# Substitutions in a nanobody directed at a Mesorhizobium acetyltransferase

Target, an acetyltransferase from an unclassified Mesorhizobium (possibly one domain of it): MDAQVVENVEQDRFELPIAGDMFAAAYYRLEGGKVALIHTEVPSEFSGQGIASRLAQGTFELLRKTGRKAILKCPFMSRFFAKHPDYADVLDG

Starting nanobody: QVQLVESGGGLVQAGGSLRLSCAASGSISSFSLMGWYRQAPGKQRELVAAIDDDGEITYADSVKGRFTLSRDNAKNTVYLQMNSLKPEDTAVYYCNVYIMRLYWGQGTQVTVSS

This is the structural model for those sequences.
């Protein structure tokens, strides 16, 4: 599984393709010029395989590459950041 | 509202040691991450060391083996013991706490002379 996270601007989400037409998604809303990550979904068939963490890592990398800042309103994304604190540049500071 | 107070910075010769402390106060019943970042002139702010609510500590590669982060939960305080200091460690050191968003201290200057 070598798919990379891509942004779906029309659906306001970041996607990690998994298999077939299935993907994990991190949904967002634009708030004050920042990307508020509000909900993360992984198909139940693929739970426990590190897919949510791969989605989070790819999402943070895309935001960093494009100079965008995130607000973490999803508990999973907040925990991911706490385990990878070198992403502080992607948050409010 | 969270307030962060850093102390312990200063001027030290290369090879010396300093200990930074950061006390957090305000509306904090728990936090997901607390630690130290630094910014040298003309550079981006970078992680130095941080501890999460599980007690797991992350160190930047450039400080591993020389710096030690510790936490006093009763006082909501973290300490950064900095040993074997090098001139490249010269920077403003910022305490940081993450509780749904990042909170930063005012910064404390560390200057390491050769």
């Amino acid at each position: 599984m070598d798919a990379q996270v891509v942004e779906n601007v029309e659906q306001d989400r970041f996607e990690l393709p998994i298999a077939g037409d299935m993907f994990a998604a991190a949904y967002y809303r634009l708030e004050g010029g920042k990307v508020a990550l509000i909900h993360t979904e992984v198909p139940s068939e693929f739970s426990g395989q590190g897919i949510a963490s791969r989605l989070a890592q790819g999402t943070f990398e895309l935001l960093r590459k494009t100079g965008r800042k995130a607000i973490l309103k999803c508990p999973f994304m907040s925990r991911f950041f706490a385990k990878h604190p070198d992403y502080a540049d992607v948050l409010d500071g | 509202q969270v307030q962060l107070v850093e102390s312990g910075g200063g001027l030290v010769q290369a090879g010396g040691s300093l200990r930074l402390s950061c006390a957090a106060s305000g509306s904090i019943s728990s936090f997901s991450l607390m630690g130290w970042y630094r910014q040298a002139p003309g550079k981006q702010r970078e992680l130095v060391a941080a501890i999460d609510d599980d007690g797991e500590i992350t160190y930047a590669d450039s400080v591993k083996g020389r710096f030690t982060l510790s936490r006093d939960n009763a006082k909501n305080t973290v300490y950064l013991q900095m040993n074997s200091l090098k001139p490249e460690d010269t920077a403003v050191y910022y305490c940081n706490v993450y509780i749904m968003r990042l909170y930063w201290g005012q910064g404390t200057q560390v200057t390491v002379s050769s």

The starting site comprises the target's helical residues Ser78, Phe81, Ala82, Lys83 and Ala88 and its loop residues Pro85, Asp86, Leu91 and Asp92. The nanobody's CDR1 and CDR3 meet around target Phe81, while acidic CDR2 residues pair with target Lys83. Framework residues Tyr37 and Leu47 lie by target Pro85.

All structures and binding outcomes here come from computer prediction rather than measurement. Numbering is sequential along each chain and follows no antibody scheme. Each design makes substitutions in the incumbent, the best nanobody so far, and is compared with it.

## Design 1: Leu102Arg

Leu102 in CDR3 rests against target Phe81, Ala88, Leu91 and Asp92. What does arginine do here?

The substitution is predicted to be strongly deleterious, and the complex cannot be modelled reliably. Although target Asp92 is close, the patch is mostly nonpolar and probably accommodates a charge poorly. The starting nanobody remains the incumbent.

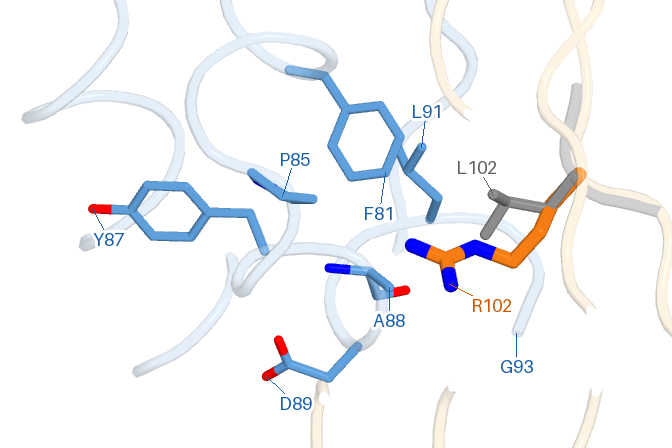
Leu102Arg overlaid on the earlier pose near target Phe81, Ala88 and Leu91, with the old side chain gray, the new one orange and target residues blue. These views use one predicted model apiece and draw its polar contacts as dashes; the description keeps to bonds found in a majority of the models.

## Design 2: Asp54Phe/Leu102Met

Asp54 in CDR2 forms a salt bridge with target Lys83, and Leu102 covers the patch around target Phe81 and Leu91. How do phenylalanine and methionine compare?

This design is expected to be a weaker binder and is set aside. Met102 keeps leucine's partners, while Phe54 gives up the salt bridge and touches target Arg79. Elsewhere, the binder's Tyr98 loses its hydrogen bond to target Ser78, and Leu33 and Asp52 lose packing against target Pro85 and Lys83, respectively. The missing charge pair may matter, but neither substitution is tested alone.

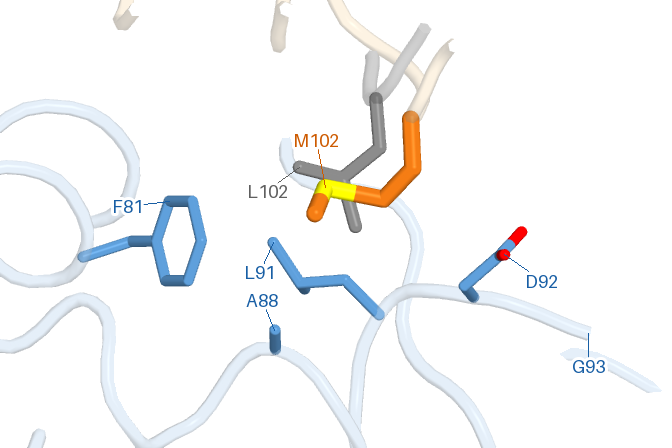
Leu102Met among target Phe81, Ala88, Leu91 and Asp92.

## Design 3: Asp52Glu/Tyr98Val

Asp52 in CDR2 pairs with target Lys83. Tyr98 in CDR3 hydrogen-bonds to target Ser78 and touches Phe81 and Leu91. What follows from lengthening the acid and shrinking the aromatic residue?

A much weaker binder is expected, with no dependable binding geometry, so the incumbent stays. Glutamate could misplace the charge, or valine could be too short to reach target Phe81. The two effects cannot be separated.

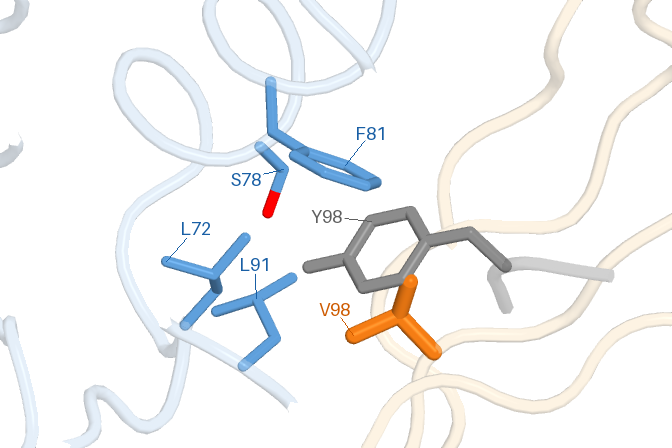
Tyr98Val near target Leu72, Ser78, Phe81 and Leu91.

## Design 4: Tyr98Leu

Tyr98 offers a hydroxyl to target Ser78 and a ring to target Phe81 and Leu91. How does leucine serve in its place?

The substitution is predicted to be beneficial, and this design becomes the incumbent. Of those partners, Leu98 keeps only Phe81. However, the binder's Met100 now lies against target Leu72 and Lys73 and makes a backbone-to-backbone hydrogen bond with Leu72, while some packing at target Pro85 and Asp86 is lost. Removing the bulky ring may let CDR3 settle against the strand carrying Leu72, with leucine still long enough to reach Phe81.

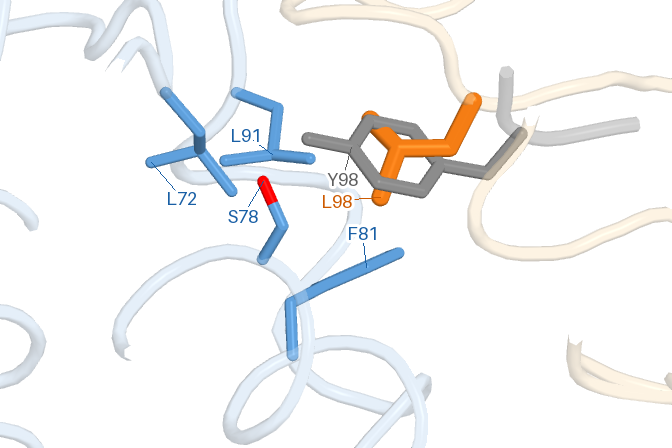
Tyr98Leu beside target Leu72, Ser78, Phe81 and Leu91.

## Design 5: Arg101Leu

In the incumbent, Arg101 of CDR3 lies against target Asp92 and forms a salt bridge with it. What is the effect of leucine?

The prediction is strongly deleterious, and the nanobody's placement becomes uncertain. Leucine offers the target's carboxylate neither a positive charge nor a hydrogen bond, which probably explains the result. Arg101 stays.

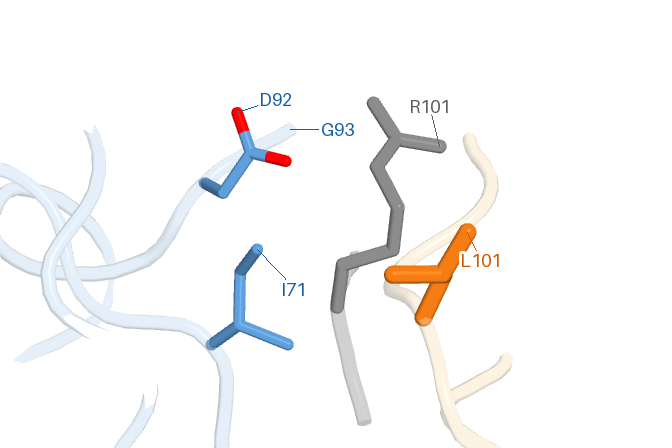
Arg101Leu superimposed on the earlier pose, near target Ile71, Asp92 and Gly93.

## Design 6: Leu33Phe/Arg101Lys

Leu33 in CDR1 touches target Phe81 and Ala82, and Arg101 pairs with target Asp92. What happens with phenylalanine and lysine?

Together they are predicted to be beneficial, and both pass into the new incumbent. Phe33 reaches target Pro85 as well as Phe81 and Ala82. Lys101 still touches target Asp92, though without the salt bridge. The binder also gains contacts from Ala50 to target Pro85 and from Leu98 to target Ser78, plus a salt bridge from Asp54 to target Lys83, while Leu102 leaves target Gly93. Fuller coverage by the ring is a plausible cause, but this design alone cannot assign the credit.

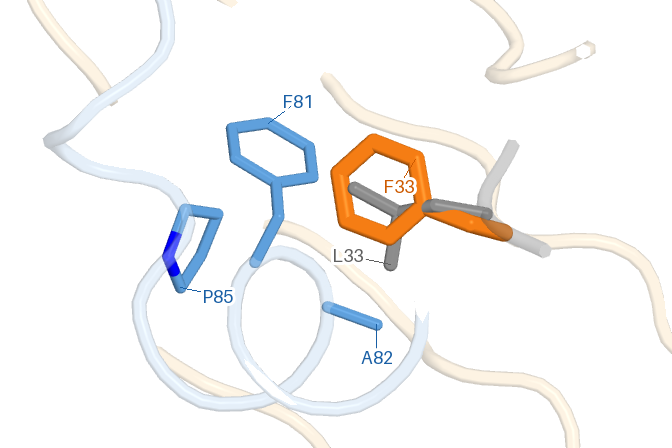
Leu33Phe against target Phe81, Ala82 and Pro85.

## Design 7: Phe33Met/Asp53Tyr

Phe33 spans target Phe81, Ala82 and Pro85, while Asp53 in CDR2 now has a salt bridge to target Arg79. How do methionine and tyrosine fare?

The design is expected to be a far weaker binder and yields no trustworthy complex. It exchanges a flat ring for a flexible chain and an acid for a bulky neutral residue, and either could be responsible. Neither is kept.

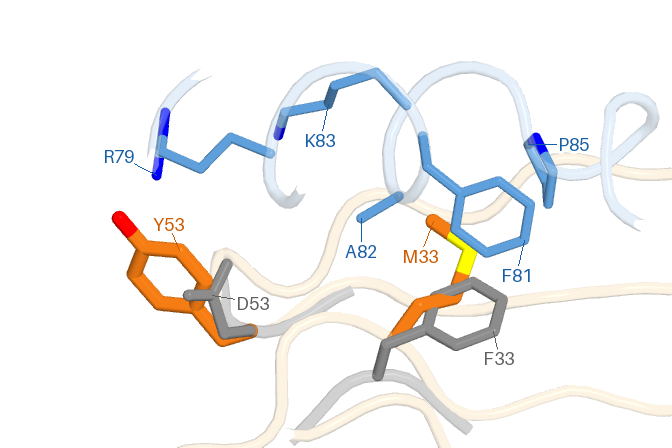
Phe33Met/Asp53Tyr overlaid on the earlier pose, with target Arg79, Phe81, Ala82, Lys83 and Pro85.

## Design 8: Asp52Tyr/Met100Trp

Asp52 pairs with target Lys83, and Met100 lies along target Leu72 and Lys73, bonded to the Leu72 backbone. What comes of placing aromatic residues at both positions?

The pair is predicted to be strongly deleterious, leaving the binding mode unresolved and the incumbent in place. Tyrosine removes a charge partner of target Lys83, and both new side chains need more room. This comparison does not show which matters.

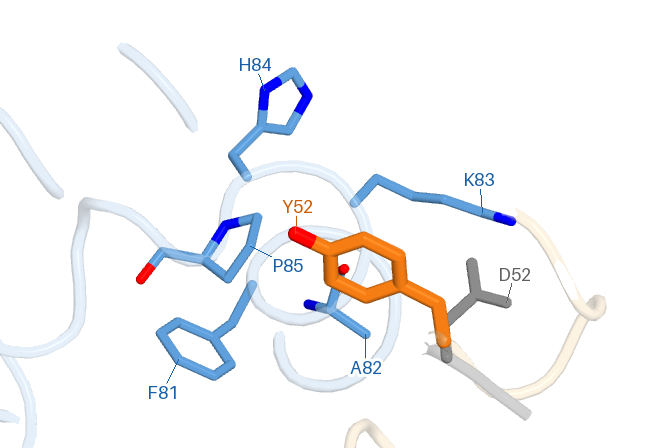
Asp52Tyr superimposed on the earlier pose, near target Ala82, Lys83, His84 and Pro85.

## Design 9: Leu102Pro

Leu102 touches target Phe81, Ala88 and Leu91, and its backbone now hydrogen-bonds to that of target Asp92. How does proline behave here?

A far weaker binder is expected, without a reliable pose, so leucine is retained. Proline is nonpolar, but it has less reach, lacks a backbone NH and constrains the loop. It probably disturbs both the packing and the backbone pairing.

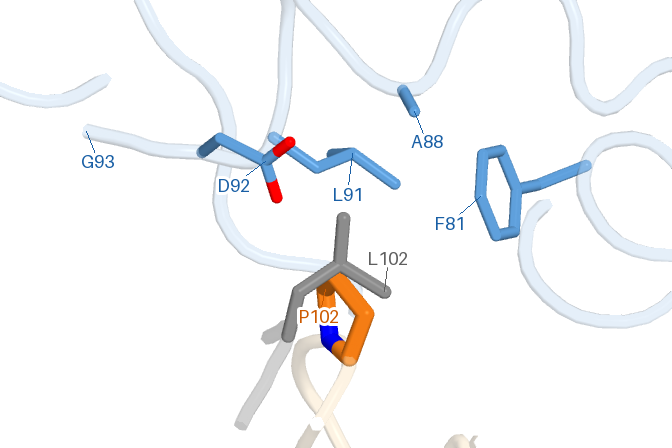
Leu102Pro with target Phe81, Ala88, Leu91 and Asp92.

## Design 10: Lys101Arg

Lys101 touches target Asp92 without a salt bridge. What does a return to arginine do?

It is predicted to be beneficial, and the design takes over as incumbent. The salt bridge returns, although the binder's Trp104 loses a hydrogen bond to the backbone of target Gly93. Arginine's broad guanidinium group probably engages the carboxylate better than lysine's amine does. This nanobody differs from design 4 only by Leu33Phe, so the gain in design 6 can now be credited to phenylalanine.

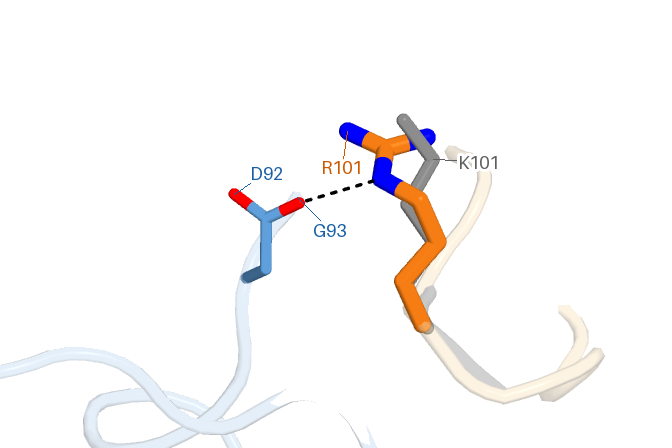
Lys101Arg beside target Asp92 and Gly93.

## Design 11: Asp53Gly/Leu102Gln

Asp53 now only grazes target Arg79, whereas Leu102 sits against target Phe81, Ala88 and Leu91 and bonds to the Asp92 backbone. What do glycine and glutamine bring?

The combination is predicted to be highly deleterious, with no credible docking, and is dropped. A polar amide on the nonpolar patch is a likely cause, consistent with design 1, but glycine could also loosen CDR2.

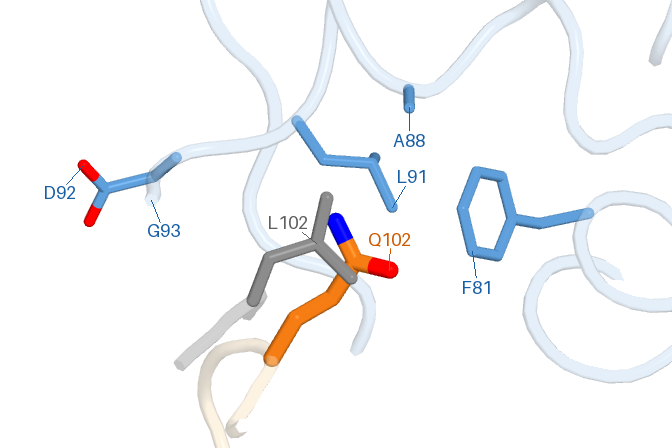
Leu102Gln among target Phe81, Ala88, Leu91 and Asp92.

## Design 12: Arg101His

Arg101 forms its salt bridge with target Asp92. How does histidine compare?

This nanobody is expected to be a much weaker binder, and its position on the target is uncertain. Histidine is shorter and mostly uncharged at neutral pH. Taken with the leucine and lysine results, this suggests a need for a long, positive side chain. The incumbent is unchanged.

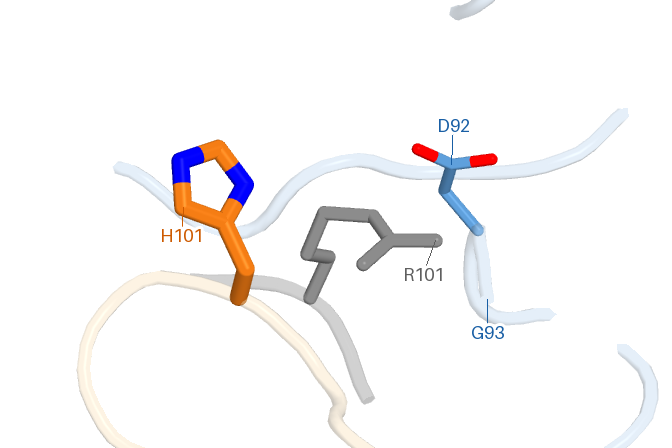
Arg101His overlaid on the earlier pose, next to target Asp92 and Gly93.

## Design 13: Leu98Asn

Leu98 contacts target Ser78 and Phe81. What happens with asparagine, similar in shape but polar?

The substitution is predicted to be strongly deleterious and gives no convincing complex. An amide could in principle bond to target Ser78, but nonpolar contact with Phe81, which both leucine and tyrosine supply, seems to matter more. Leucine stays.

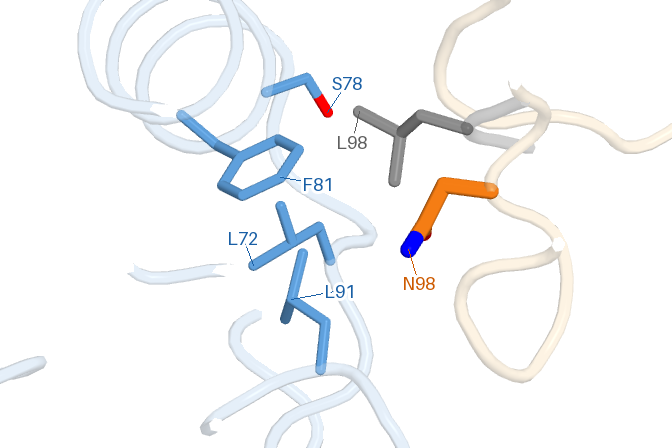
Leu98Asn near target Leu72, Ser78, Phe81 and Leu91.

## Design 14: Leu98Thr

With Leu98 still against target Ser78 and Phe81, what is the effect of threonine?

The expected result is a far weaker binder with no well-defined pose, and the incumbent holds. Threonine is partly polar and, like the valine in design 3, short and branched next to the backbone. It probably cannot cover target Phe81 as leucine does.

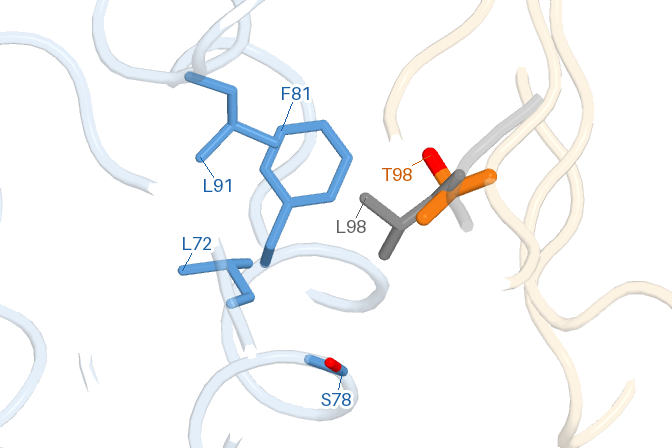
Leu98Thr with target Leu72, Ser78, Phe81 and Leu91.

## Design 15: Asp53Glu

Asp53 makes only glancing contact with target Arg79. What does a longer acid do?

The substitution is predicted to be neutral and is not carried forward. Glu53 does rest against target Arg79, but forms no salt bridge. The added contact is probably too peripheral to matter much.

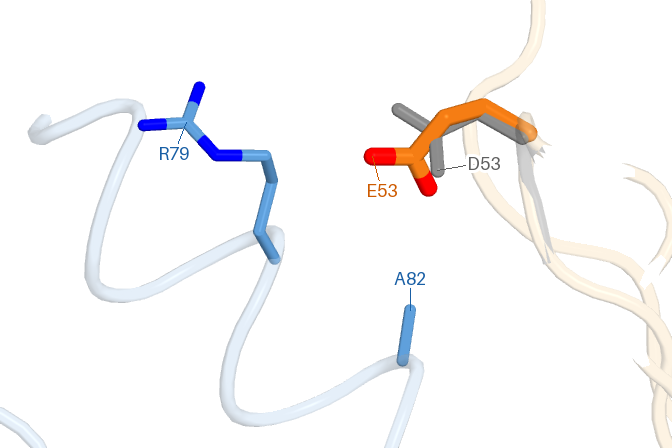
Asp53Glu beside target Arg79 and Ala82.

## Design 16: Met100Trp

Met100 touches target Leu72 and Lys73 and hydrogen-bonds to the Leu72 backbone. How does tryptophan fare on its own?

The prediction is neutral, so methionine remains. Trp100 keeps the same contacts, and the binder's Trp104 regains its hydrogen bond to the backbone of target Gly93. Backbone pairing can survive a side-chain swap, which may explain the tolerance. This points to Asp52Tyr as the likelier problem in design 8, although that design also carried Lys101.

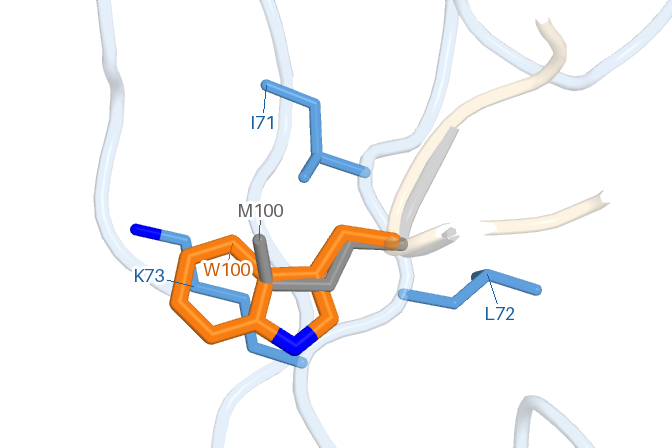
Met100Trp along target Ile71, Leu72 and Lys73.

## Design 17: Phe33Ile/Arg101Leu

Phe33 covers target Phe81, Ala82 and Pro85, and Arg101 pairs with target Asp92. What results from isoleucine and leucine?

The design is expected to be a much weaker binder, cannot be placed reliably, and is set aside. Arg101Leu alone had a similarly large effect in design 5, so the lost charge could suffice, and little can be concluded about Ile33.

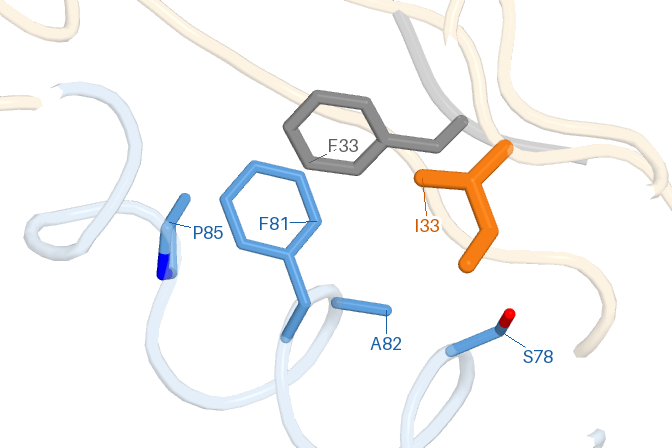
Phe33Ile near target Ser78, Phe81, Ala82 and Pro85.

## What the predictions favor

The best nanobody is design 10, which differs from the start by Leu33Phe/Tyr98Leu. It is expected to be a far stronger binder than the starting sequence, and its interface is modelled with confidence.

Final nanobody: QVQLVESGGGLVQAGGSLRLSCAASGSISSFSFMGWYRQAPGKQRELVAAIDDDGEITYADSVKGRFTLSRDNAKNTVYLQMNSLKPEDTAVYYCNVLIMRLYWGQGTQVTVSS

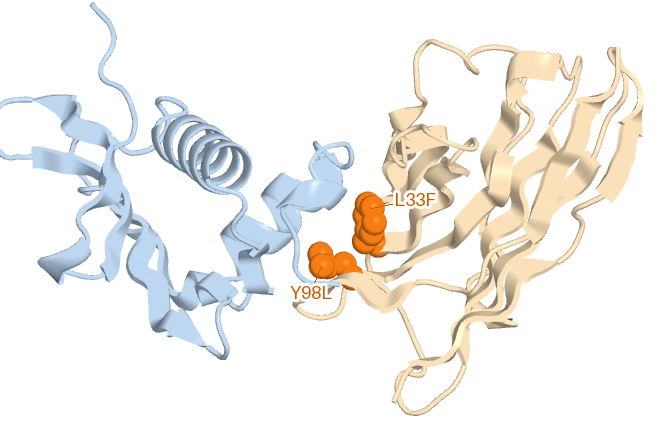
The final complex, with the target pale blue, the binder pale orange and the side chains that differ from the start as orange spheres.

The predictions favor nonpolar side chains of suitable shape around target Phe81. Phenylalanine at binder position 33 extends to target Pro85, leucine at 98 meets target Ser78, and leucine at 102 covers target Ala88 and Leu91. The binder's Tyr37, Leu47, Ala50 and Thr58 also surround target Pro85, but were never varied.

Around this core, the predictions favor complementary charges: arginine at binder position 101 for target Asp92, and Asp52, Asp54 and Glu56 for target Lys83. The evidence for arginine is direct, whereas Asp52 and Asp54 changed only alongside other substitutions and Glu56 is untested. CDR3 also pairs its backbone with target Leu72 and Asp92, through positions 100 and 102. Position 100 accepts methionine or tryptophan, and position 53 either acid.

The changes to avoid, by these predictions, are short or polar side chains at binder position 98, a charge or proline at 102, loss of the positive charge at 101 and, less certainly, disruption of the acids facing target Lys83.